The site on this cytochrome c5 family protein posed a mixed chemical problem. Its loops offered methionine, valine and tyrosine side chains among exposed backbone groups, while the adjoining helices carried acids, an arginine, a histidine and amides. A binder had to cover the nonpolar surfaces while compensating the polar groups for any water it displaced.

Target sequence: MSKEAIEKRIEPAAQHYVAGEQSDQQASSGGGARSGEQVYNPFCAACHTSGVMGAPKINNAEDWEPRLAQGMDTVLSHAINGYNAMPPKGTCSDCSDDEIQAAIDYMIADI

Starting antibody Fv: VH: QITLKESGPTLVKPTQTLTLTCTVSGFSLERYLIHWIRQPPGKALEWLGVIDSDDNKMYNAAFMSRLTITKDNSKNQVVLTMNNMDPVDTATYYCARMDYARDGLDYWGQGTLVTVSS VL: DIQMTQSPSSLSASVGDRVTITCKASQDIYGDLAWYQQKPGKAPKLLIYDASTRFTGVPDRFSGSGYGTDFTFTISSLQPEDIATYFCQQDSRLPWTFGQGTKLEIK

Modelled complex:
């Protein structure tokens, strides 16, 4: 009768999470603590979901193709340093460059 | 054929409100941004502000307290309103469009000279 | 605000000459620079955007180059119809700002 718990448990052990198994991540491409989606939703969506002030809309090929034609280095530089109505890093002052790149990759994933 | 045309008064007295209308043809205001720019006689062009397809707006901070941009898609018109005009606001006023993909200000109106004087 | 400084303020050249105009930004604008041609009594026309890309229908004699703060506009072989004022504009940061212009005359 019970429900819930996935059943988890009946297995004897208390859930041991591996002590000391920390994700000591080094800076790497696509790294950082947050995925593209985790950066996008709080910092990018307000403008990039609806295309505020000419912001290219998420997963919209027509909007993104001309910006991508300028080169990904330019797209990333604009996002990091600010560009017209876009504030630096979309106001995510603690985002790494890799996290900003991940947000861009998330916005163009389904083009 | 893509055209933009500015219309409105050519003479305004100090303290009055200027209203200029940009009428567009050959493209949809639903897919382009419209900017207002002015050029005082003998001086560089000055950017005033922009309105996007969804009526979001950005204004130059130097004019922000007295500047309003609106549009009416059904009439193909974008309207600039500038309050409290002063002789230093004498300039040729232009509207210009911007491609959503940011290709510069690709088409401009011919401009209208507005003189502010007593 | 980003200041745009053009040089020279005017110049005179012969048909067939190579003409060069420079534009300097007071801070990094990457490649976010446009060049316009304005003939007397006419609206400005876009020639070059993104520092080096010719706008549709612009003849090959017009070109632009540069990145960062220093930009160059070139007419490779001046034609009589090129009499105009030319100016640069940064579109990297609001408010957009313009160079003061270069008046080009034919000798």
């Amino acid at each position: 009768m019970s429900k819930e718990a996935i059943e988890k448990r009946i297995e004897p052990a208390a859930q041991h999470y591996v002590a000391g198994e920390q994700s000591d991540q080094q800076a790497s491409s696509g790294g950082g603590a947050r995925s593209g989606e985790q950066v996008y939703n709080p910092f990018c969506a307000a403008c990039h979901t609806s295309g505020v002030m000419g912001a290219p809309k998420i997963n919209n090929a027509e909007d993104w193709e001309p910006r991508l034609a300028q080169g990904m280095d330019t797209v990333l530089s604009h996002a990091i340093n600010g560009y017209n109505a876009m504030p630096p890093k979309g106001t995510c002052s603690d985002c790494s460059d890799d996290e900003i790149q991940a947000a861009i990759d998330y916005m163009i994933a389904d083009i | 054929q893509i055209t933009l045309k500015e219309s409105g008064p050519t003479l305004v007295k100090p303290t009055q409100t200027l209203t200029l209308t940009c009428t567009v043809s050959g493209f949809s205001l639903e897919r382009y941004l419209i900017h207002w720019i002015r050029q005082p006689p003998g001086k560089a062009l000055e950017w005033l502000g922009v309105i996007d397809s969804d009526d979001n707006k950005m204004y130059n901070a130097a004019f922000m307290s007295r500047l309003t941009i609106t549009k009416d898609n059904s009439k193909n018109q974008v309207v600039l309103t500038m309050n409290n005009m002063d002789p230093v606001d004498t300039a040729t006023y232009y509207c210009a469009r911007m491609d959503y993909a940011r290709d510069g200000l690709d088409y401009w109106g011919q401009g209208t000279l507005v003189t502010v004087s007593s | 605000d980003i200041q745009m400084t053009q040089s020279p303020s005017s110049l005179s050249a012969s048909v067939g000459d190579r003409v060069t105009i420079t534009c300097k930004a007071s801070q990094d604008i990457y490649g976010d620079l446009a060049w316009y041609q304005q003939k007397p009594g006419k609206a400005p026309k876009l020639l070059i955007y993104d520092a080096s890309t010719r706008f549709t229908g612009v003849p090959d004699r017009f070109s632009g180059s540069g990145y960062g703060t220093d930009f160059t506009f070139t007419i490779s072989s001046l034609q009589p119809e090129d009499i105009a004022t030319y100016f640069c504009q940064q579109d990297s940061r609001l408010p957009w700002t313009f160079g003061q212009g270069t008046k080009l005359e034919i000798k």

Every statement about binding here rests on calculations made on modelled structures, with no experimental measurement behind it. Binder residues are marked VH or VL and numbered sequentially along each chain, and residues without a chain label belong to the target. Each mutant was made from the best design so far, called the parent.

## Mutant 1: VH 33 and 52

Relative to the parent, VH Leu33Phe with VH Asp52Leu made the Fv a far poorer predicted binder. Both original side chains had rested against Met53, and VH Asp52 had also hydrogen-bonded to its backbone. The mutant could not be placed reliably, so its contacts were unknown. A leucine side chain cannot supply that bond and phenylalanine may have crowded the methionine, but the two effects were not separated.

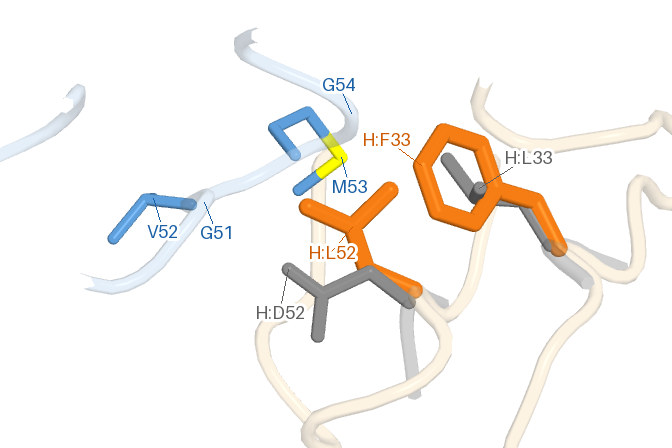
VH Asp52Leu and VH Leu33Phe overlaid on the parent's pose, with old side chains gray, new ones orange, and target Gly51 to Gly54 blue. The close-ups each come from a single predicted structure, whose polar contacts are dashed; the text counts only contacts that most of the models share.

## Mutant 2: VH 58 and 102, VL 92

Predicted binding after VH Met58Tyr, VH Arg102Pro and VL Ser92Arg was greatly reduced. In the parent, VH Met58 lay against Met53, VL Ser92 paired backbone to backbone with Asn84, and VH Arg102 had no lasting contact. No dependable pose emerged. Extra bulk beside Met53 or Asn84 was one plausible cause.

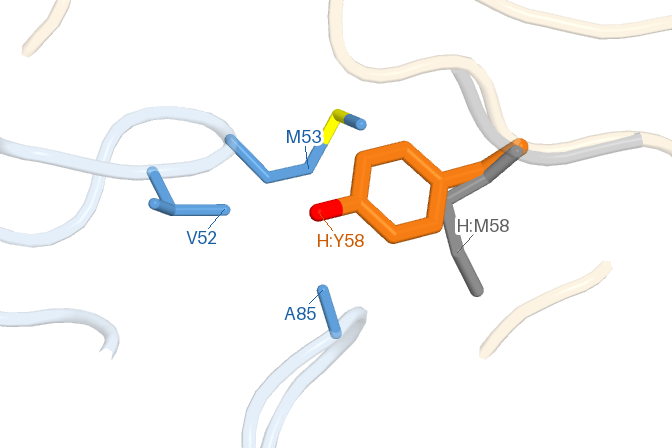
VH Met58Tyr on the parent's pose, beside target Val52, Met53 and Ala85.

## Mutant 3: VL 50

The VL Asp50Leu mutant was compared with the parent, and its predicted binding was judged better. This CDR-L2 aspartate had both touched and hydrogen-bonded to Gln70, whereas leucine kept only the packing. Elsewhere, the VL Arg93 backbone gained a bond to Asn84, and the VH Tyr100 backbone lost one to Arg67. Burying a carboxylate may have cost more than its hydrogen bond repaid. The replacement was carried forward.

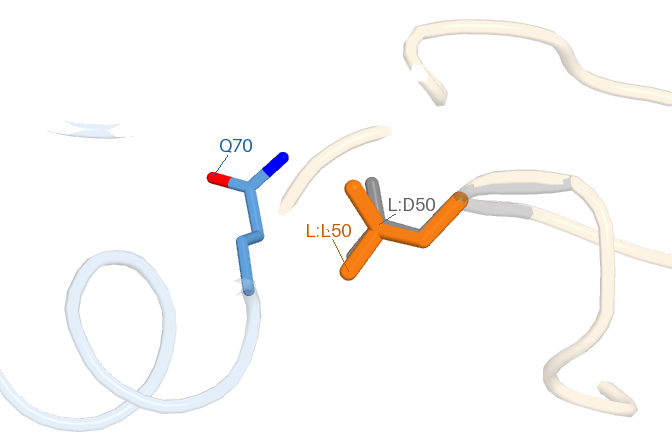
VL Asp50Leu beside target Gln70, with the old binder overlaid on the new pose.

## Mutant 4: VH 29 and 58, VL 32

Grafting VH Leu29Glu, VH Met58Glu and VL Asp32Asn onto the parent loosened its modelled grip. VH Glu58 still met Met53 but no longer Ala85, and VL Asn32 kept the bond to His78 but not to Gln70. VH 29 had no steady target contact in either form. The pose shifted, and VL Tyr30 lost Ser77, His78 and Asn81. A charge beside nonpolar Met53 may have contributed.

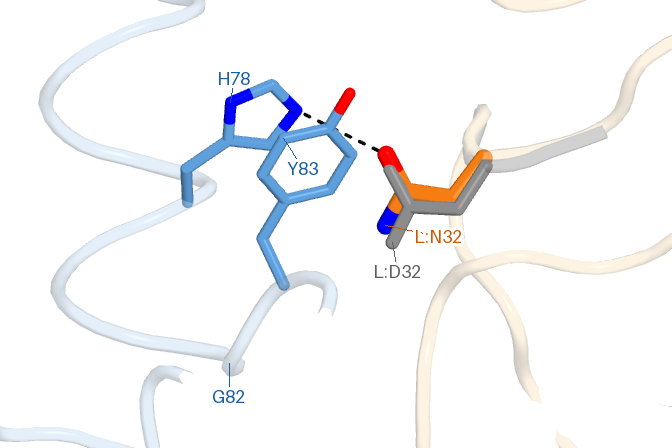
VL Asp32Asn near target His78, Gly82 and Tyr83, shown in the new pose.

## Mutant 5: VH 54 and 100

Under VH Asp54Tyr and VH Tyr100Arg, computed affinity went up. VH Asp54 had only grazed Ser50, while the tyrosine bonded to its backbone and covered both Ser50 and Val52. In CDR-H3, VH Arg100 gave up hydrogen bonds to Lys57 and the Gly51 and Ala55 backbones, but formed a salt bridge with Asp63 and bonded through its own backbone to Arg67. The gains apparently outweighed both these losses and the approach to positively charged Lys57. Both replacements entered the parent.

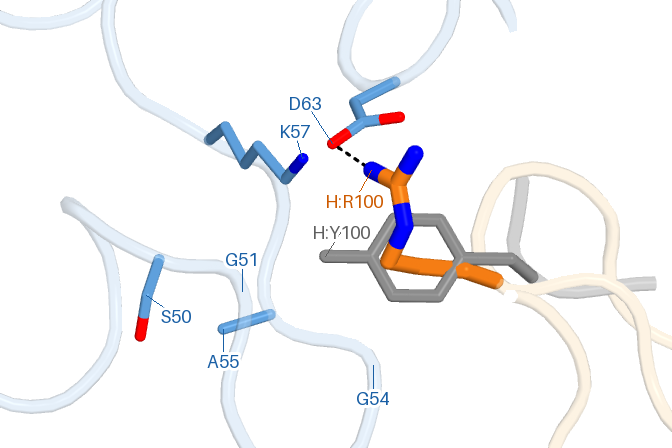
VH Tyr100Arg among target Gly51, Gly54, Ala55, Lys57 and Asp63.

## Mutant 6: VH 58, VL 30 and 94

With VH Met58Leu, VL Tyr30Gln and VL Leu94His in place, the target was predicted to be engaged far worse than by the parent. VL Tyr30 had lain along Thr74, Ser77 and His78. Glutamine retained the Asn81 bond and added one to Ser77, but packed against Ser77 alone. VH Leu58 still reached Met53, and VL His94 touched Ala85 as well as Asn84. Lost aromatic coverage of the helix was a likely contributor, though not isolated.

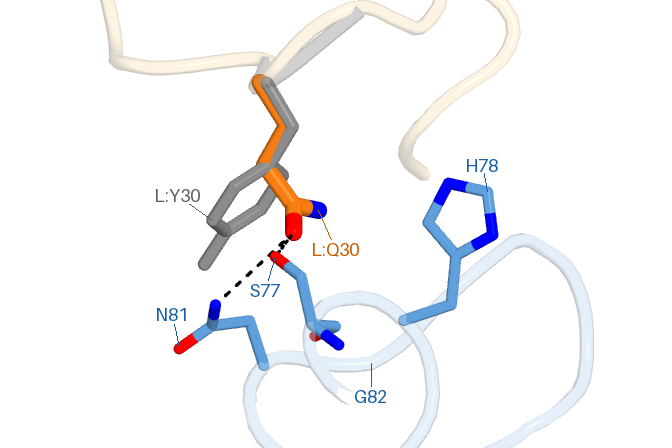
VL Tyr30Gln near target Ser77, His78 and Asn81, shown in the new pose.

## Mutant 7: VL 92

Relative to the parent, VL Ser92Thr made the Fv an equivalent predicted binder. The main-chain bond from this CDR-L3 residue to Asn84 persisted, and threonine added contact with Tyr83. One extra methyl group seemed to fit without offering a clear benefit, and the parent was retained.

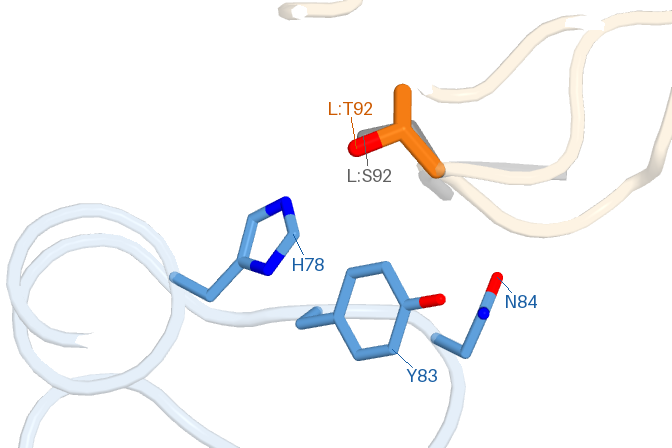
VL Ser92Thr beside target His78, Tyr83 and Asn84.

## Mutant 8: VH 100, VL 31

Modelled binding after VH Arg100Glu and VL Gly31Leu was sharply reduced. The charge reversal created a salt bridge with Lys57 but put a carboxylate next to Asp63, the arginine's former partner. VL Leu31 only brushed Gln70 and Thr74, while neighbouring VL Asp32 lost its Gln70 bond. Repulsion from Asp63 was a reasonable explanation, although the leucine could have shared the blame.

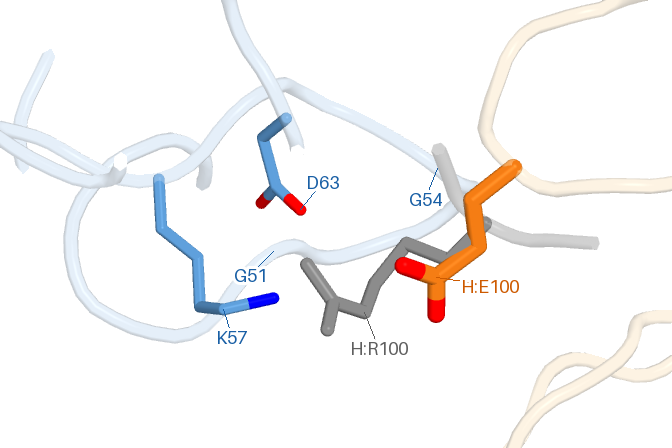
VH Arg100Glu near target Gly51, Gly54, Lys57 and Asp63.

## Mutant 9: VH 54 and 101, VL 31

The mutant carrying VH Tyr54Asp, VH Ala101Thr and VL Gly31Asn was judged equivalent to the parent in predicted binding. Reverting VH 54 surrendered the tyrosine's hold on Ser50 and Val52. Meanwhile, VH Thr101 touched Asp63 as well as Glu62, VL Asn31 bonded to Gln70, and VH Asp103 gained a salt bridge with Arg67. Gains and losses may have cancelled, and none of the replacements was kept.

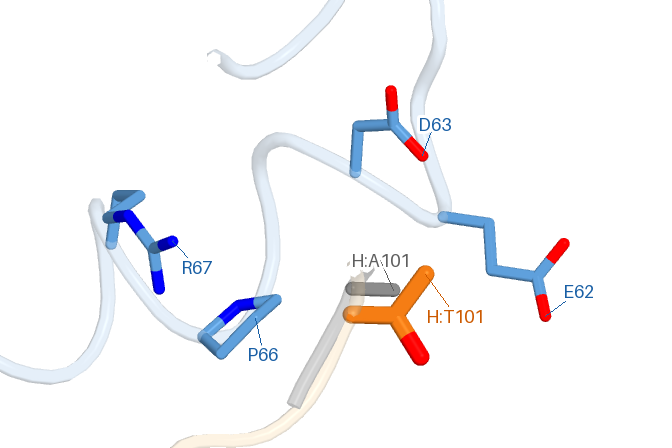
VH Ala101Thr beside target Glu62, Asp63, Pro66 and Arg67.

## Mutant 10: VH 98 and 103, VL 92

Grafting VH Met98Glu, VH Asp103Gly and VL Ser92Thr onto the parent improved its modelled grip. Neither new VH residue held a steady target contact, and VH Asp103 had only skimmed Tyr83. VL Thr92 preserved the Asn84 backbone bond. The gains appeared nearby, where VH Arg100 added packing and a salt bridge with Glu62, and VH Ala101 moved from Glu62 to Gly54. Since the threonine alone had been neutral, an indirect adjustment of CDR-H3 seemed likely. All three were carried forward.

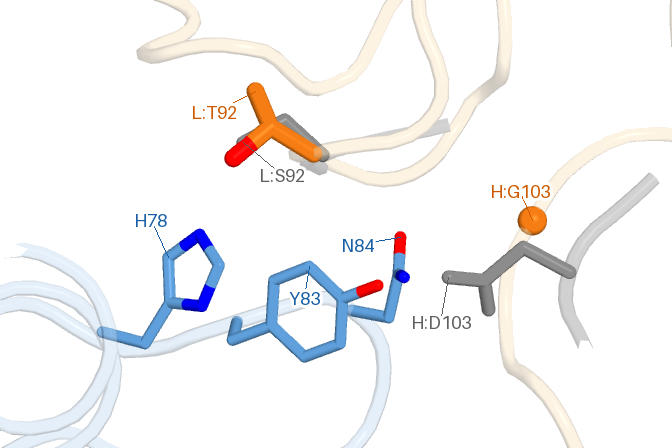
VL Ser92Thr and VH Asp103Gly with target His78, Tyr83 and Asn84.

## Mutant 11: VH 52

Under VH Asp52Tyr, predicted affinity went down steeply. The aspartate had fitted against Met53 and bonded to its backbone, and with tyrosine no trustworthy pose was found. This single replacement suggested that CDR-H2 needed a short polar side chain here, consistent with the earlier leucine-containing mutant.

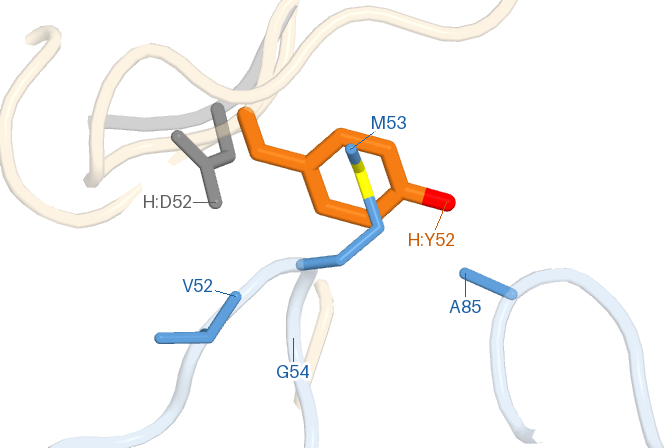
VH Asp52Tyr on the parent's pose, near target Val52, Met53, Gly54 and Ala85.

## Mutant 12: VL 96

With VL Trp96Thr in place, the target was engaged worse than by the parent in the model. Tryptophan had given Asn84 both a broad surface and a hydrogen bond, and threonine, presumably too short, gave neither. Across the interface, VH Arg100 also left Glu62 for Gly51 and Gly54.

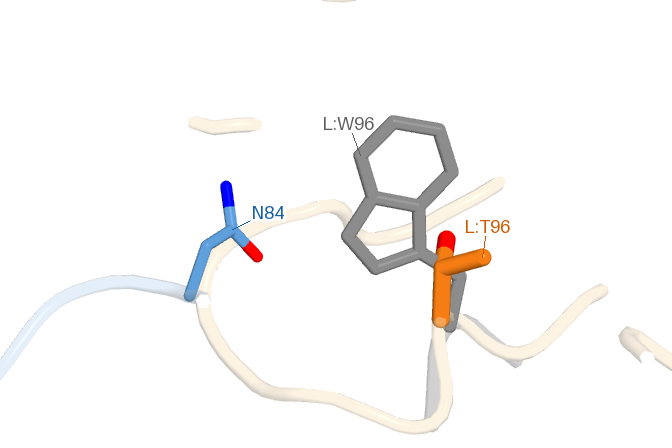
VL Trp96Thr beside target Asn84.

## Mutant 13: VH 54, VL 30

Relative to the parent, VH Tyr54Asp with VL Tyr30Phe made the Fv a far poorer predicted binder. Lacking the hydroxyl, VL Phe30 lost the Asn81 bond and the helix packing, keeping only a glancing contact with Ser77. VH Asp54 again scarcely reached Ser50. That reversion had been tolerated in another combination, so suspicion fell on VL 30, where the hydroxyl may have held the ring in position.

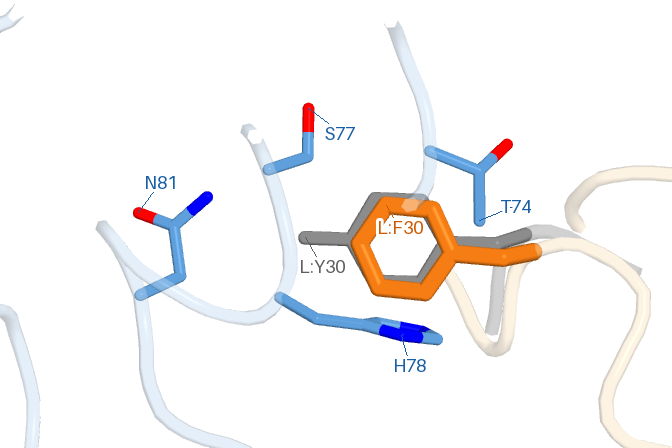
VL Tyr30Phe alongside target Thr74, Ser77, His78 and Asn81.

## Mutant 14: VH 56 and 101, VL 30

Computed binding after VH Asn56Ser, VH Ala101Val and VL Tyr30Asn was reduced. VH 56 remained at the fringe of Val52 and Met53. VH Val101 met Asp63 instead of Gly54, and VH Arg100 lost Glu62. VL Asn30 bonded to Ser77 but reproduced none of the tyrosine's packing, again suggesting that a polar group alone was insufficient there.

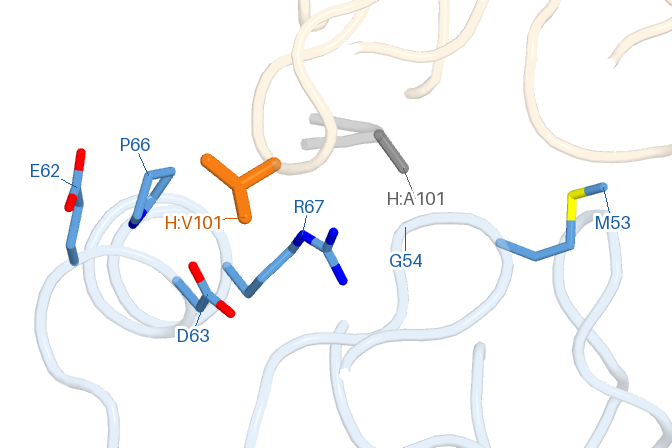
VH Ala101Val among target Gly54, Glu62, Asp63, Pro66 and Arg67.

## Mutant 15: VH 54 and 102

The VH Tyr54Asp and VH Arg102Pro mutant was set against the parent, and its predicted binding was judged about equal. VH 102 exchanged contact with Pro66 for Arg67. The tyrosine's contacts disappeared, although VH Asn56 now leaned on Val52, perhaps compensating. VH Arg100 traded Glu62 for Gly51 and Gly54, so that salt bridge appeared dispensable in this setting. The parent stayed unchanged.

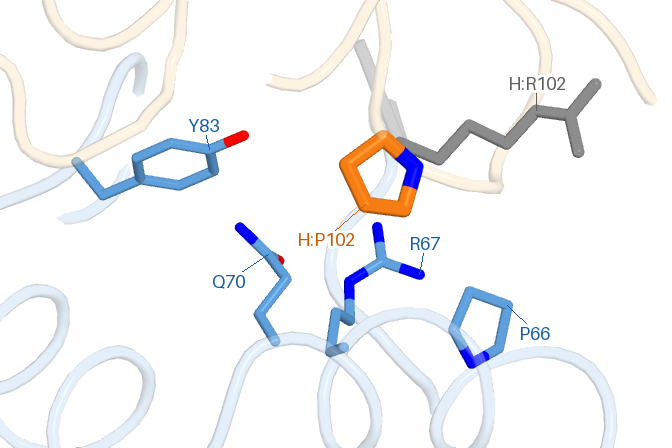
VH Arg102Pro near target Pro66, Arg67, Gln70 and Tyr83.

## Mutant 16: VL 32, 91 and 93

Grafting VL Asp32Gln, VL Asp91Ile and VL Arg93Lys onto the parent greatly loosened its predicted grip. VL Asp32 had bonded to Gln70 and His78, the backbones of VL Asp91 and VL Arg93 to Asn84, and the arginine also to the Asn81 backbone. The mutant's placement was too uncertain to assign contacts. Disruption of this polar network was plausible, but could not be traced to one replacement.

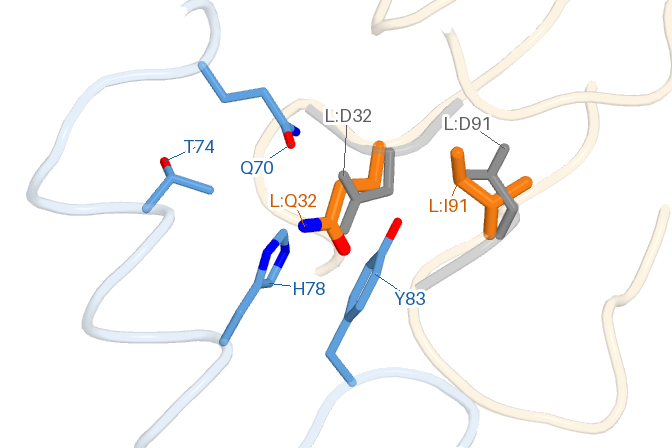
VL Asp32Gln and VL Asp91Ile on the parent's pose, near target Gln70, Thr74, His78 and Tyr83.

## Mutant 17: VL 92 and 96

Under VL Thr92Leu and VL Trp96Tyr, expected affinity went down by a large margin. Both positions kept their bonds to Asn84, and VL Leu92 added contact with Tyr83, but VL Tyr96 lacked tryptophan's packing against Asn84. VH Arg100 lost Glu62 and approached the like-charged Arg67. These changes may have contributed, though they did not fully explain the size of the drop.

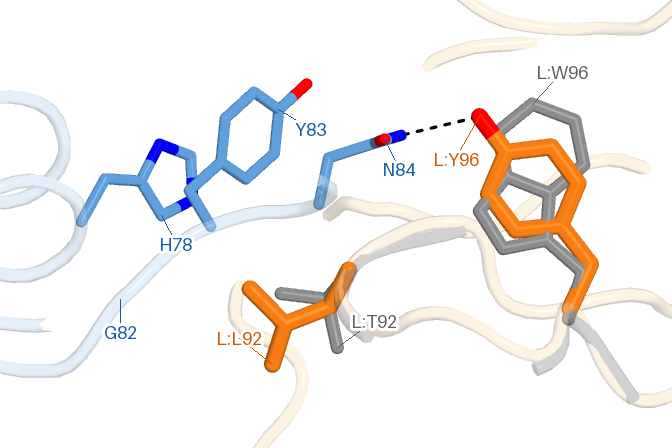
VL Thr92Leu and VL Trp96Tyr near target His78, Tyr83 and Asn84, shown in the new pose.

## The resulting design

Mutant 10 was the best overall, with a confidently modelled interface and far better predicted binding than the start. It carried VH Asp54Tyr, Met98Glu, Tyr100Arg and Asp103Gly, together with VL Asp50Leu and Ser92Thr.

Final sequence: VH: QITLKESGPTLVKPTQTLTLTCTVSGFSLERYLIHWIRQPPGKALEWLGVIDSYDNKMYNAAFMSRLTITKDNSKNQVVLTMNNMDPVDTATYYCAREDRARGGLDYWGQGTLVTVSS VL: DIQMTQSPSSLSASVGDRVTITCKASQDIYGDLAWYQQKPGKAPKLLIYLASTRFTGVPDRFSGSGYGTDFTFTISSLQPEDIATYFCQQDTRLPWTFGQGTKLEIK

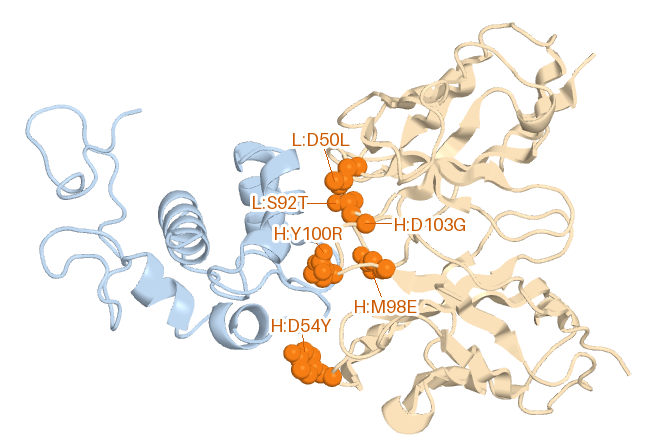
The final complex, with the target pale blue, the binder pale orange, and side chains differing from the start as orange spheres.

## What this target wants

Around Met53, the predictions favored nonpolar cover from VH Leu33, Val50 and Met58, with the short VH Asp52 bonding to the target backbone. Near Glu62 and Asp63 they favored designs with arginine at VH 100, although it was never tested alone. Leucine at VL 50, against Gln70, was the only isolated gain. VH Tyr54 added coverage of Ser50 and Val52 but was replaceable in some combinations.

Along the helix from Thr74 to Asn81, the favored designs kept both the ring and hydroxyl of VL Tyr30, beside a hydrogen-bonding VL Asp32. At Asn84 they kept VL Trp96 and the CDR-L3 backbone bonds, with a small serine or threonine at VL 92.

The predictions argued most directly against a bulky ring at VH 52 and a small side chain at VL 96. Combined replacements also cautioned against acids at VH 58 or 100, large residues at VL 92, and giving up VL Tyr30 for a smaller hydrogen-bonding side chain.